# Reading a minibinder's interface with a histidine triad protein

The target is a histidine triad nucleotide-binding protein from Pseudomonadota, and the binder is a 71-residue helical miniprotein.

Target sequence: MSDTQFDANCIFCKIVKGEIPAKKVYEDDYAVVFHDINPQAEVHLLAIPKRHIVSTKELTDAETETIGRVMVAATKAALALGLDDGWRTIINTGRIGRQEVMHLHVHILGGSKVLPAMVKW

Starting binder: SRNRPALEYLEEFTPKQVRAFVDAVTANHTSPEAKELRALAARLEGGELSGAERRALLEKLADFYVRHMSQ

Backbone model:
């Protein structure tokens, strides 16, 4: 099937479909939020659309509701885990942005300590 | 090791889940390493790996994932 809403070779699509387990925190019709298996902070979540959207480069006006729902899902999951004092949100896009899984994913990073400052070039 | 969280996640997988994970993370890789992972995962699903061989596969897989899929 060439439907861009699901890619059988995508690890995140397999998580959405239940073929690969994930430690889910939140799920609705649009999005799933789960723990990153290689966490870079005390709490490291990934919020993804259930549809296979490759990256933010592919967003158009037609995806406004989907991406809004993903961001709200990320917030609900972060608050459910007690990140009331804030967190960092990162979306890596494309090669330059160091995106390695080609399914749009929103990183949520947080914990009990103030996160490192933004990187310098 | 630097791959411990990923390895711990993978340790709970059934052979079928390991195969699904390997297929996904190696789908666009034609390297000898990717081919080896796919072959080992198929053998695991077929019941052909010892416990020690399974652990070695999962260590390789965790390392591959961290290097290629963690961003």
């Amino acid at each position: 099937m060439s439907d861009t809403q699901f890619d059988a070779n995508c690890i995140f699509c397999k998580i959405v479909k239940g073929e690969i387990p994930a430690k889910k925190v939140y799920e609705d019709d649009y999005a799933v939020v789960f723990h990153d298996i290689n966490p870079q902070a005390e709490v490291h979540l990934l919020a993804i659309p259930k549809r296979h959207i490759v990256s933010t480069k592919e967003l158009t006006d037609a995806e406004t509701e989907t991406i809004g729902r993903v961001m709200v899902a990320a917030t609900k999951a972060a608050l459910a885990l007690g990140l009331d004092d804030g967190w960092r949100t990162i979306i890596n896009t494309g090669r330059i942005g160091r995106q390695e899984v080609m399914h749009l994913h929103v990183h949520i990073l947080g914990g009990s300590k103030v996160l490192p400052a933004m990187v310098k070039w | 090791s630097r791959n411990r969280p990923a390895l711990e996640y993978l340790e709970e997988f059934t052979p079928k889940q390991v195969r699904a994970f390997v297929d996904a993370v190696t789908a666009n890789h034609t390297s000898p390493e990717a081919k080896e992972l796919r072959a080992l995962a198929a053998r695991l699903e077929g019941g052909e790996l010892s416990g020690a061989e399974r652990r070695a596969l999962l260590e390789k897989l965790a390392d591959f994932y961290v290097r290629h899929m963690s961003q």

The binder's first helix lies against target P21, I37 and P39, with F13 in the next loop covering target I20 and P21. Its second helix sets F21 against target I11, I20 and I37, A24 against I11 and K14, and A27 against N9. Binder Y65 also meets target I37, while the tail reaches target E100, V101 and H105.

All structures and binding changes here are computed, not observed. Mutations always belong to the binder, and each candidate is built on and compared with the best design so far.

## A20S

Is the predicted effect of A20S on affinity enhancing, neutral or detrimental?

Prediction: Neutral. In the second helix, A20 only grazes target K14, E19 and I20. Serine hydrogen-bonds to K14, but solvent could offer a similar bond, perhaps explaining the lack of benefit. The starting design stays.

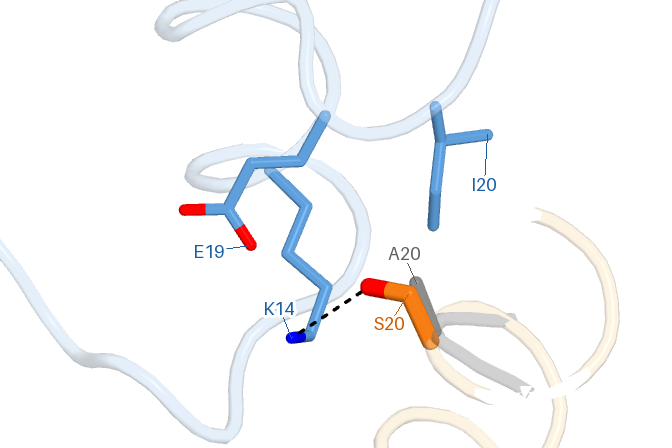
A20S beside target K14, E19 and I20, with the old side chain gray, the new one orange and target residues blue. Each close-up shows one of several predicted models, with close polar atoms joined by dashes; a bond that most other predictions lack is treated as absent in the text.

## F21W

In your view, is F21W a predicted gain or loss for binding?

Prediction: Seemingly a large loss. F21 nestles against hydrophobic target I11, I20 and I37. With tryptophan, no reliable bound arrangement emerges, suggesting that the larger ring does not fit. F21 stays.

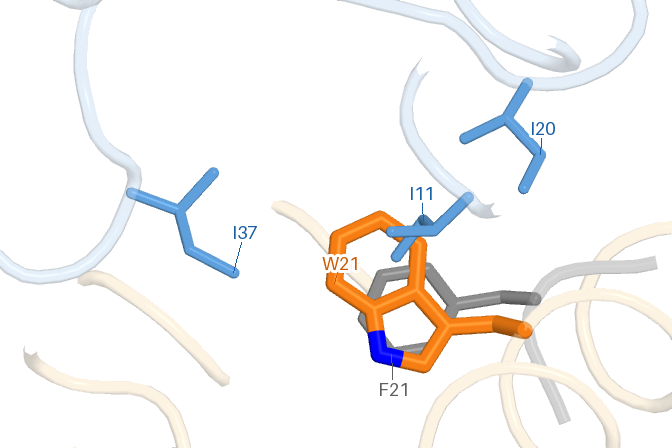
F21W with target I11, I20 and I37.

## A6V/F13Y/A20S

Say we engineer in A6V/F13Y/A20S. Is a gain, a loss or no real change in binding expected?

Prediction: Gain, and all three carry forward. In the first helix, V6 packs against target I37 and N38, replacing alanine's backbone hydrogen bond to I37. Y13 keeps the aromatic cover over target I20 and P21, and S20 bonds to target K14. Binder Y9 gains target K23 but loses its bond to P21's backbone, and binder P5 loosens from target P39. A20S was neutral alone, so the other mutations probably contribute, though neither is isolated.

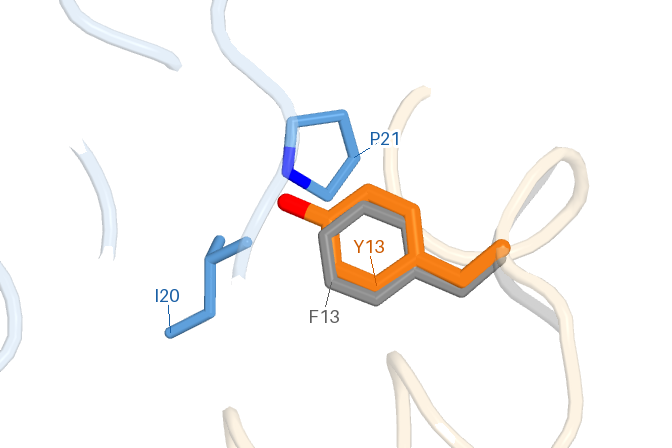
F13Y with target I20 and P21.

## H68N/M69L

How would you classify the modelled effect of H68N/M69L on affinity?

Prediction: Neutral. Ending the fourth helix, position 68 brushes target E100 with either residue. In the tail, L69 packs against target V101, which methionine touches only lightly in this comparison. The pair is not kept.

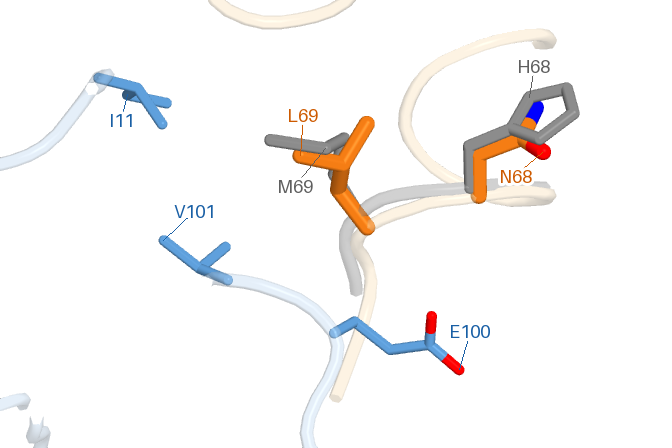
M69L and H68N near target I11, E100 and V101.

## Q71L

Would you expect Q71L to help or hurt predicted binding?

Prediction: Seemingly neither; a wash. Here the terminal Q71 sits loosely near target N92, R98, E100, V101, H105 and H107. Leucine instead rests on target Q40, H44 and H107. A mobile chain end may trade partners at little cost. Q71 stays.

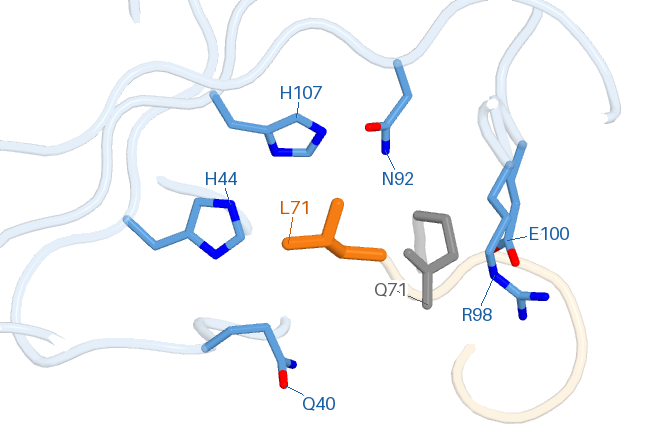
Q71L among target Q40, H44, N92, R98, E100 and H107.

## A24F

Suppose we introduce A24F. Gain, loss or no real change in computed binding?

Prediction: A large loss. A24's methyl group lets the second helix lie close to target I11 and K14. Phenylalanine leaves the placement uncertain, probably because there is no room for a ring. A24 stays.

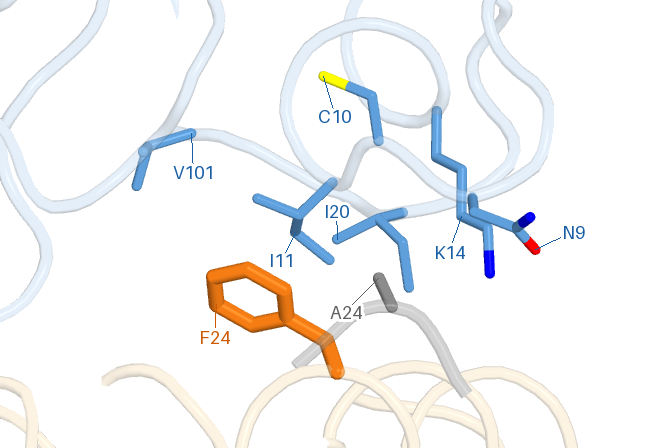
A24F near target N9, C10, I11, K14, I20 and V101.

## V25G/M69L

Is V25G/M69L predicted to be enhancing, neutral or detrimental?

Prediction: Enhancing, and both carry forward. Position 25, in the second helix, only skims target I11 before and after. L69 packs on target V101, and its backbone and Q71's hydrogen-bond to target E100. Binder A24 gains target N9, while F21 loses target I11. Removing valine may let the binder reseat, but neither mutation is tested alone.

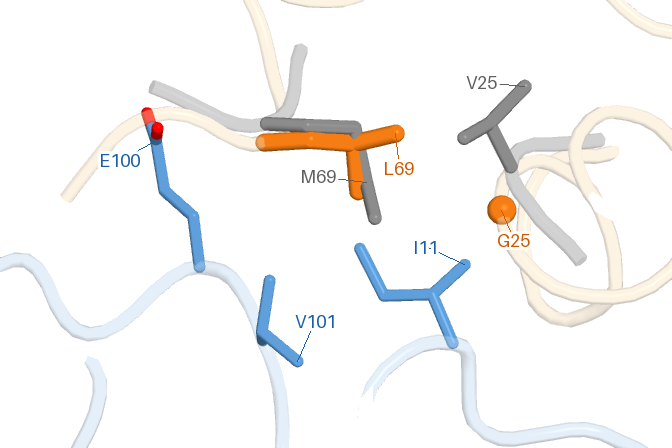
M69L and V25G with target I11, E100 and V101.

## V6Y/F21Y/G25V

What is your view of V6Y/F21Y/G25V: a predicted gain or loss?

Prediction: Seemingly a large loss, with no dependable docking. Tyrosine adds bulk where V6 meets target I37 and N38, and a hydroxyl where F21 meets target I20 and I37. Either could disrupt packing, and G25V undoes part of the previous gain. All are dropped.

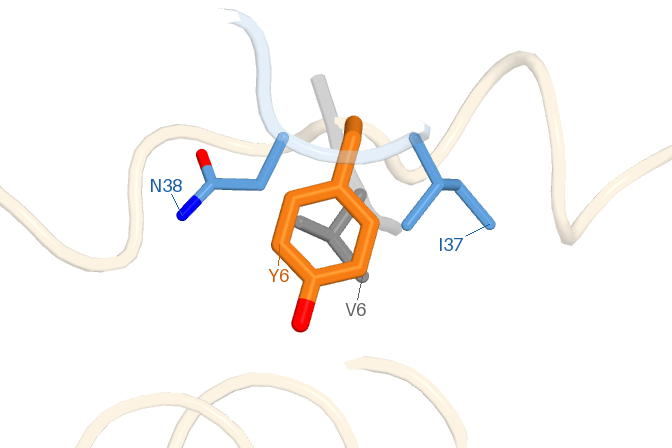
V6Y with target I37 and N38.

## P5K/F21N

Say we build P5K/F21N. Does modelled binding rise, fall or hold?

Prediction: It falls sharply, and the complex is poorly defined. P5, in the first helix, has only slight contact with target I37 and P39. The likelier cause is replacing F21 with a small polar amide, ill suited to target I20 and I37. Neither is kept.

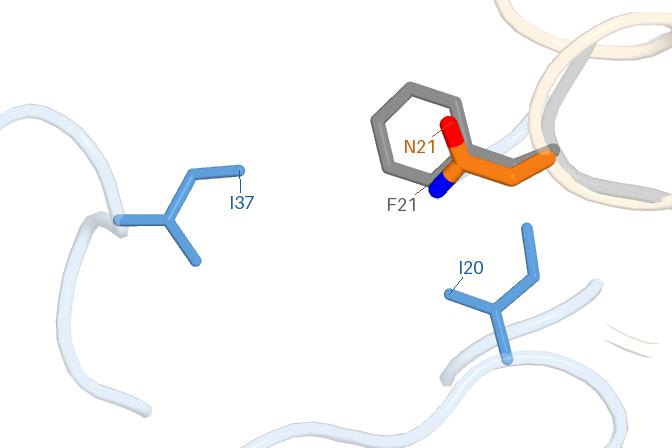
F21N laid onto the earlier design's pose, with target I20 and I37.

## A27L

How would you classify the computed effect of A27L on affinity?

Prediction: Strongly detrimental. Both residues pack against target N9 from the second helix. Binder A24 loses N9, while F21 regains target I11. Leucine may wedge the helix away from N9, though these shifts hardly explain so large a drop. A27 stays.

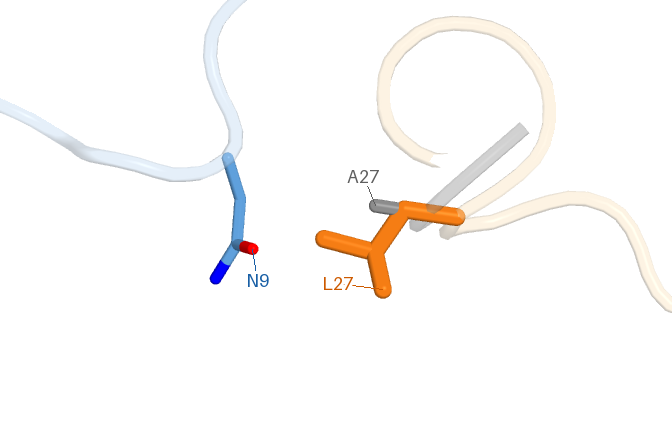
A27L with target N9.

## Y9T

Would you call Y9T a gain or a loss for predicted binding?

Prediction: Seemingly a gain, and T9 carries forward. From the first helix, Y9 reaches target K23 and I37; threonine keeps only I37. The contacts do not explain the improvement, although a compact side chain may relieve crowding.

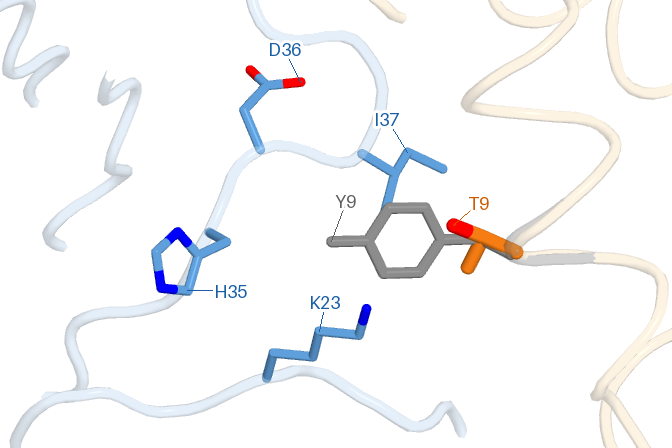
Y9T near target K23, H35, D36 and I37.

## P5V/Y13Q/V66Q

Suppose we make P5V/Y13Q/V66Q. Is a gain, a loss or no real change expected?

Prediction: A large loss, without a trustworthy binding position. P5 is marginal to target I37 and P39, as is the fourth helix's V66 to target N38. Removing Y13's ring from target I20 and P21 is therefore the leading suspect. All are discarded.

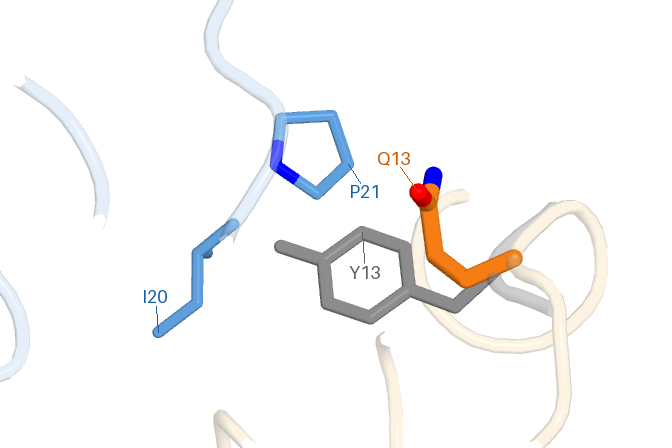
Y13Q laid onto the earlier design's pose, with target I20 and P21.

## R2V/F21A/R67K

Is the modelled effect of R2V/F21A/R67K enhancing, neutral or detrimental?

Prediction: Strongly detrimental. Position 2 makes no lasting target contact, and position 67, in the fourth helix, just brushes target E100 either way. A21 still meets target I20, but probably leaves a gap where the ring was. Binder N3 gains a hydrogen bond to target N38 and L69 reaches target I11, while A24 loses target N9. None is retained.

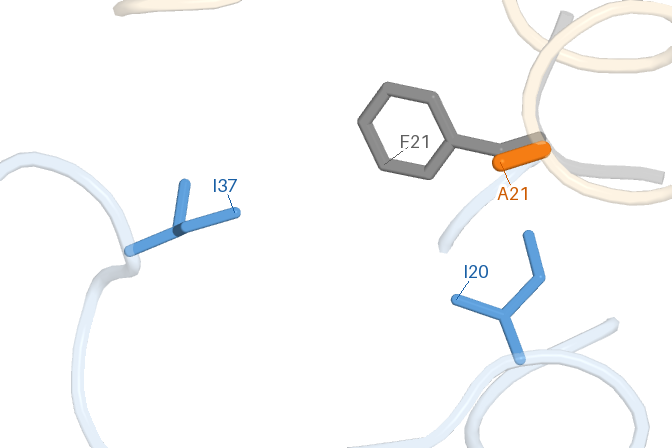
F21A with target I20 and I37.

## L69F/Q71N

In your view, does L69F/Q71N help or hurt predicted binding?

Prediction: Seemingly it hurts. F69 keeps leucine's contacts and adds target I11, and binder F21 regains target I11 and I37. N71 packs on target R98 instead of E100 and loses the backbone-to-backbone bond with E100, though its backbone still bonds to E100 and H105. That lost pairing may outweigh the added packing. L69 and Q71 stay.

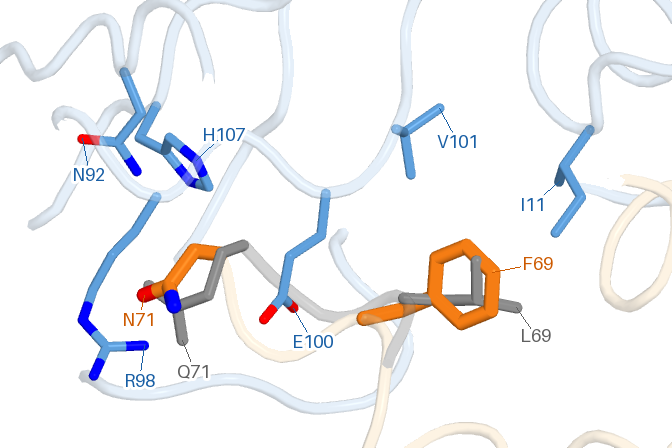
Q71N and L69F with target I11, N92, R98, E100, V101 and H107.

## V6A/R67Q

Say we engineer in V6A/R67Q. Gain, loss or no real change in computed binding?

Prediction: A large loss, leaving the docking unresolved. V6A trims the side chain packed against target I37 and N38, and R67Q removes a positive charge near target E100. The starting design accommodates A6, and R67 makes little contact, so the severity is unexplained. Both are dropped.

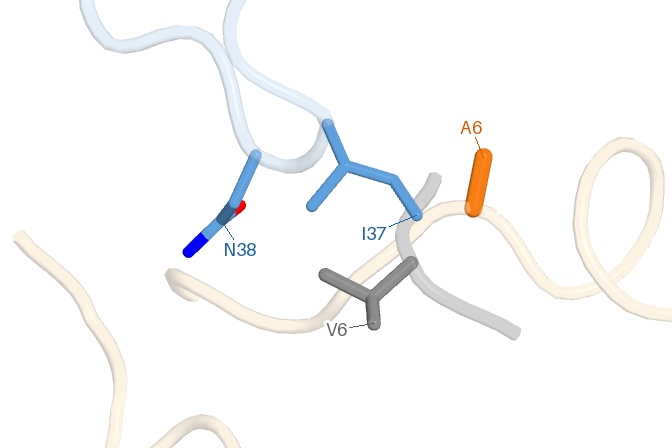
V6A with target I37 and N38.

## A24V/A27L

How would you classify the predicted effect of A24V/A27L?

Prediction: Strongly detrimental, with no convincing bound arrangement. A24 now fits against target N9, C10, I11 and K14, and A27 against N9. Branched side chains probably crowd this close approach, but A27L is damaging alone, so valine's share is unknown. Both alanines stay.

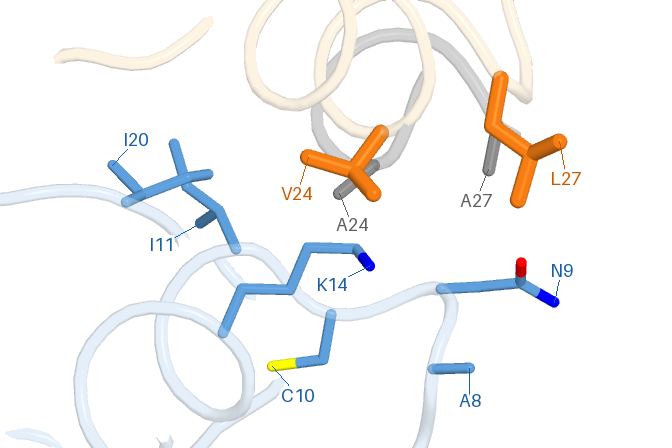
A24V and A27L near target A8, N9, C10, I11, K14 and I20.

## Y13L/A27S/Y65F

Would you judge Y13L/A27S/Y65F a predicted gain or loss?

Prediction: Seemingly a large loss, and the placement is uncertain. The mutations remove the ring over target I20 and P21, add a hydroxyl beside target N9, and take one from Y65, which packs on target I37. Losing the ring fits the earlier Y13Q candidate, but the effects cannot be separated. None carries forward.

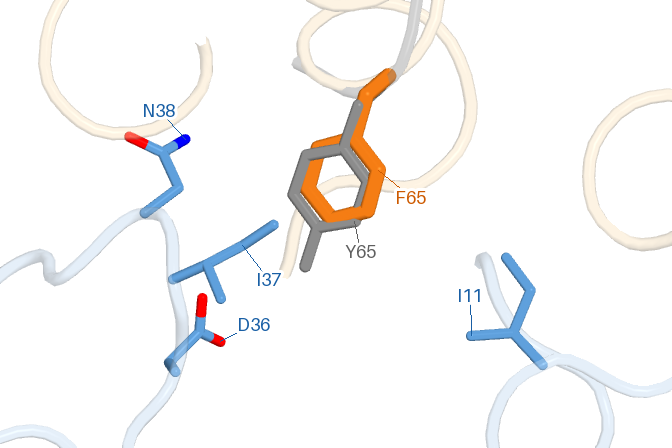
Y65F with target I11, D36, I37 and N38.

## The resulting design

The best design overall carries A6V/Y9T/F13Y/A20S/V25G/M69L. It is predicted to bind far better than the start, with a confidently modelled interface.

Final binder: SRNRPVLETLEEYTPKQVRSFVDAGTANHTSPEAKELRALAARLEGGELSGAERRALLEKLADFYVRHLSQ

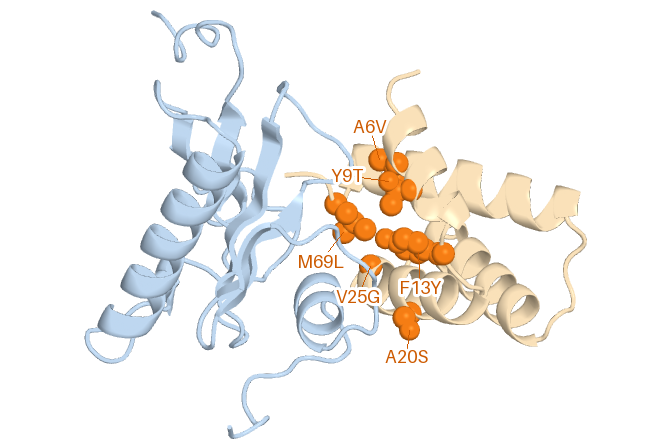
The final complex, with the target pale blue, the binder pale orange and side chains that differ from the start as orange spheres.

## What this target wants

The predictions favor aromatic cover for target I20 and P21: tyrosine or phenylalanine at binder position 13 and phenylalanine at 21, with Q17 alongside. Every candidate replacing F21 or removing the ring at 13 fares far worse, though usually with other mutations present.

Around target I37 and N38, they favor compact V6 and T9 together with Y65. Against target N9 through K14, they favor alanine at 24 and 27, with G25 and S20 nearby. In the tail, L69 supplies hydrophobic packing on target V101, while the backbone of binder residues 69–71 bonds to target E100, and Q71's also to H105.

Above all, the predictions argue against bulk at 24 or 27, against resizing F21, and against assuming that an extra contact means a better design.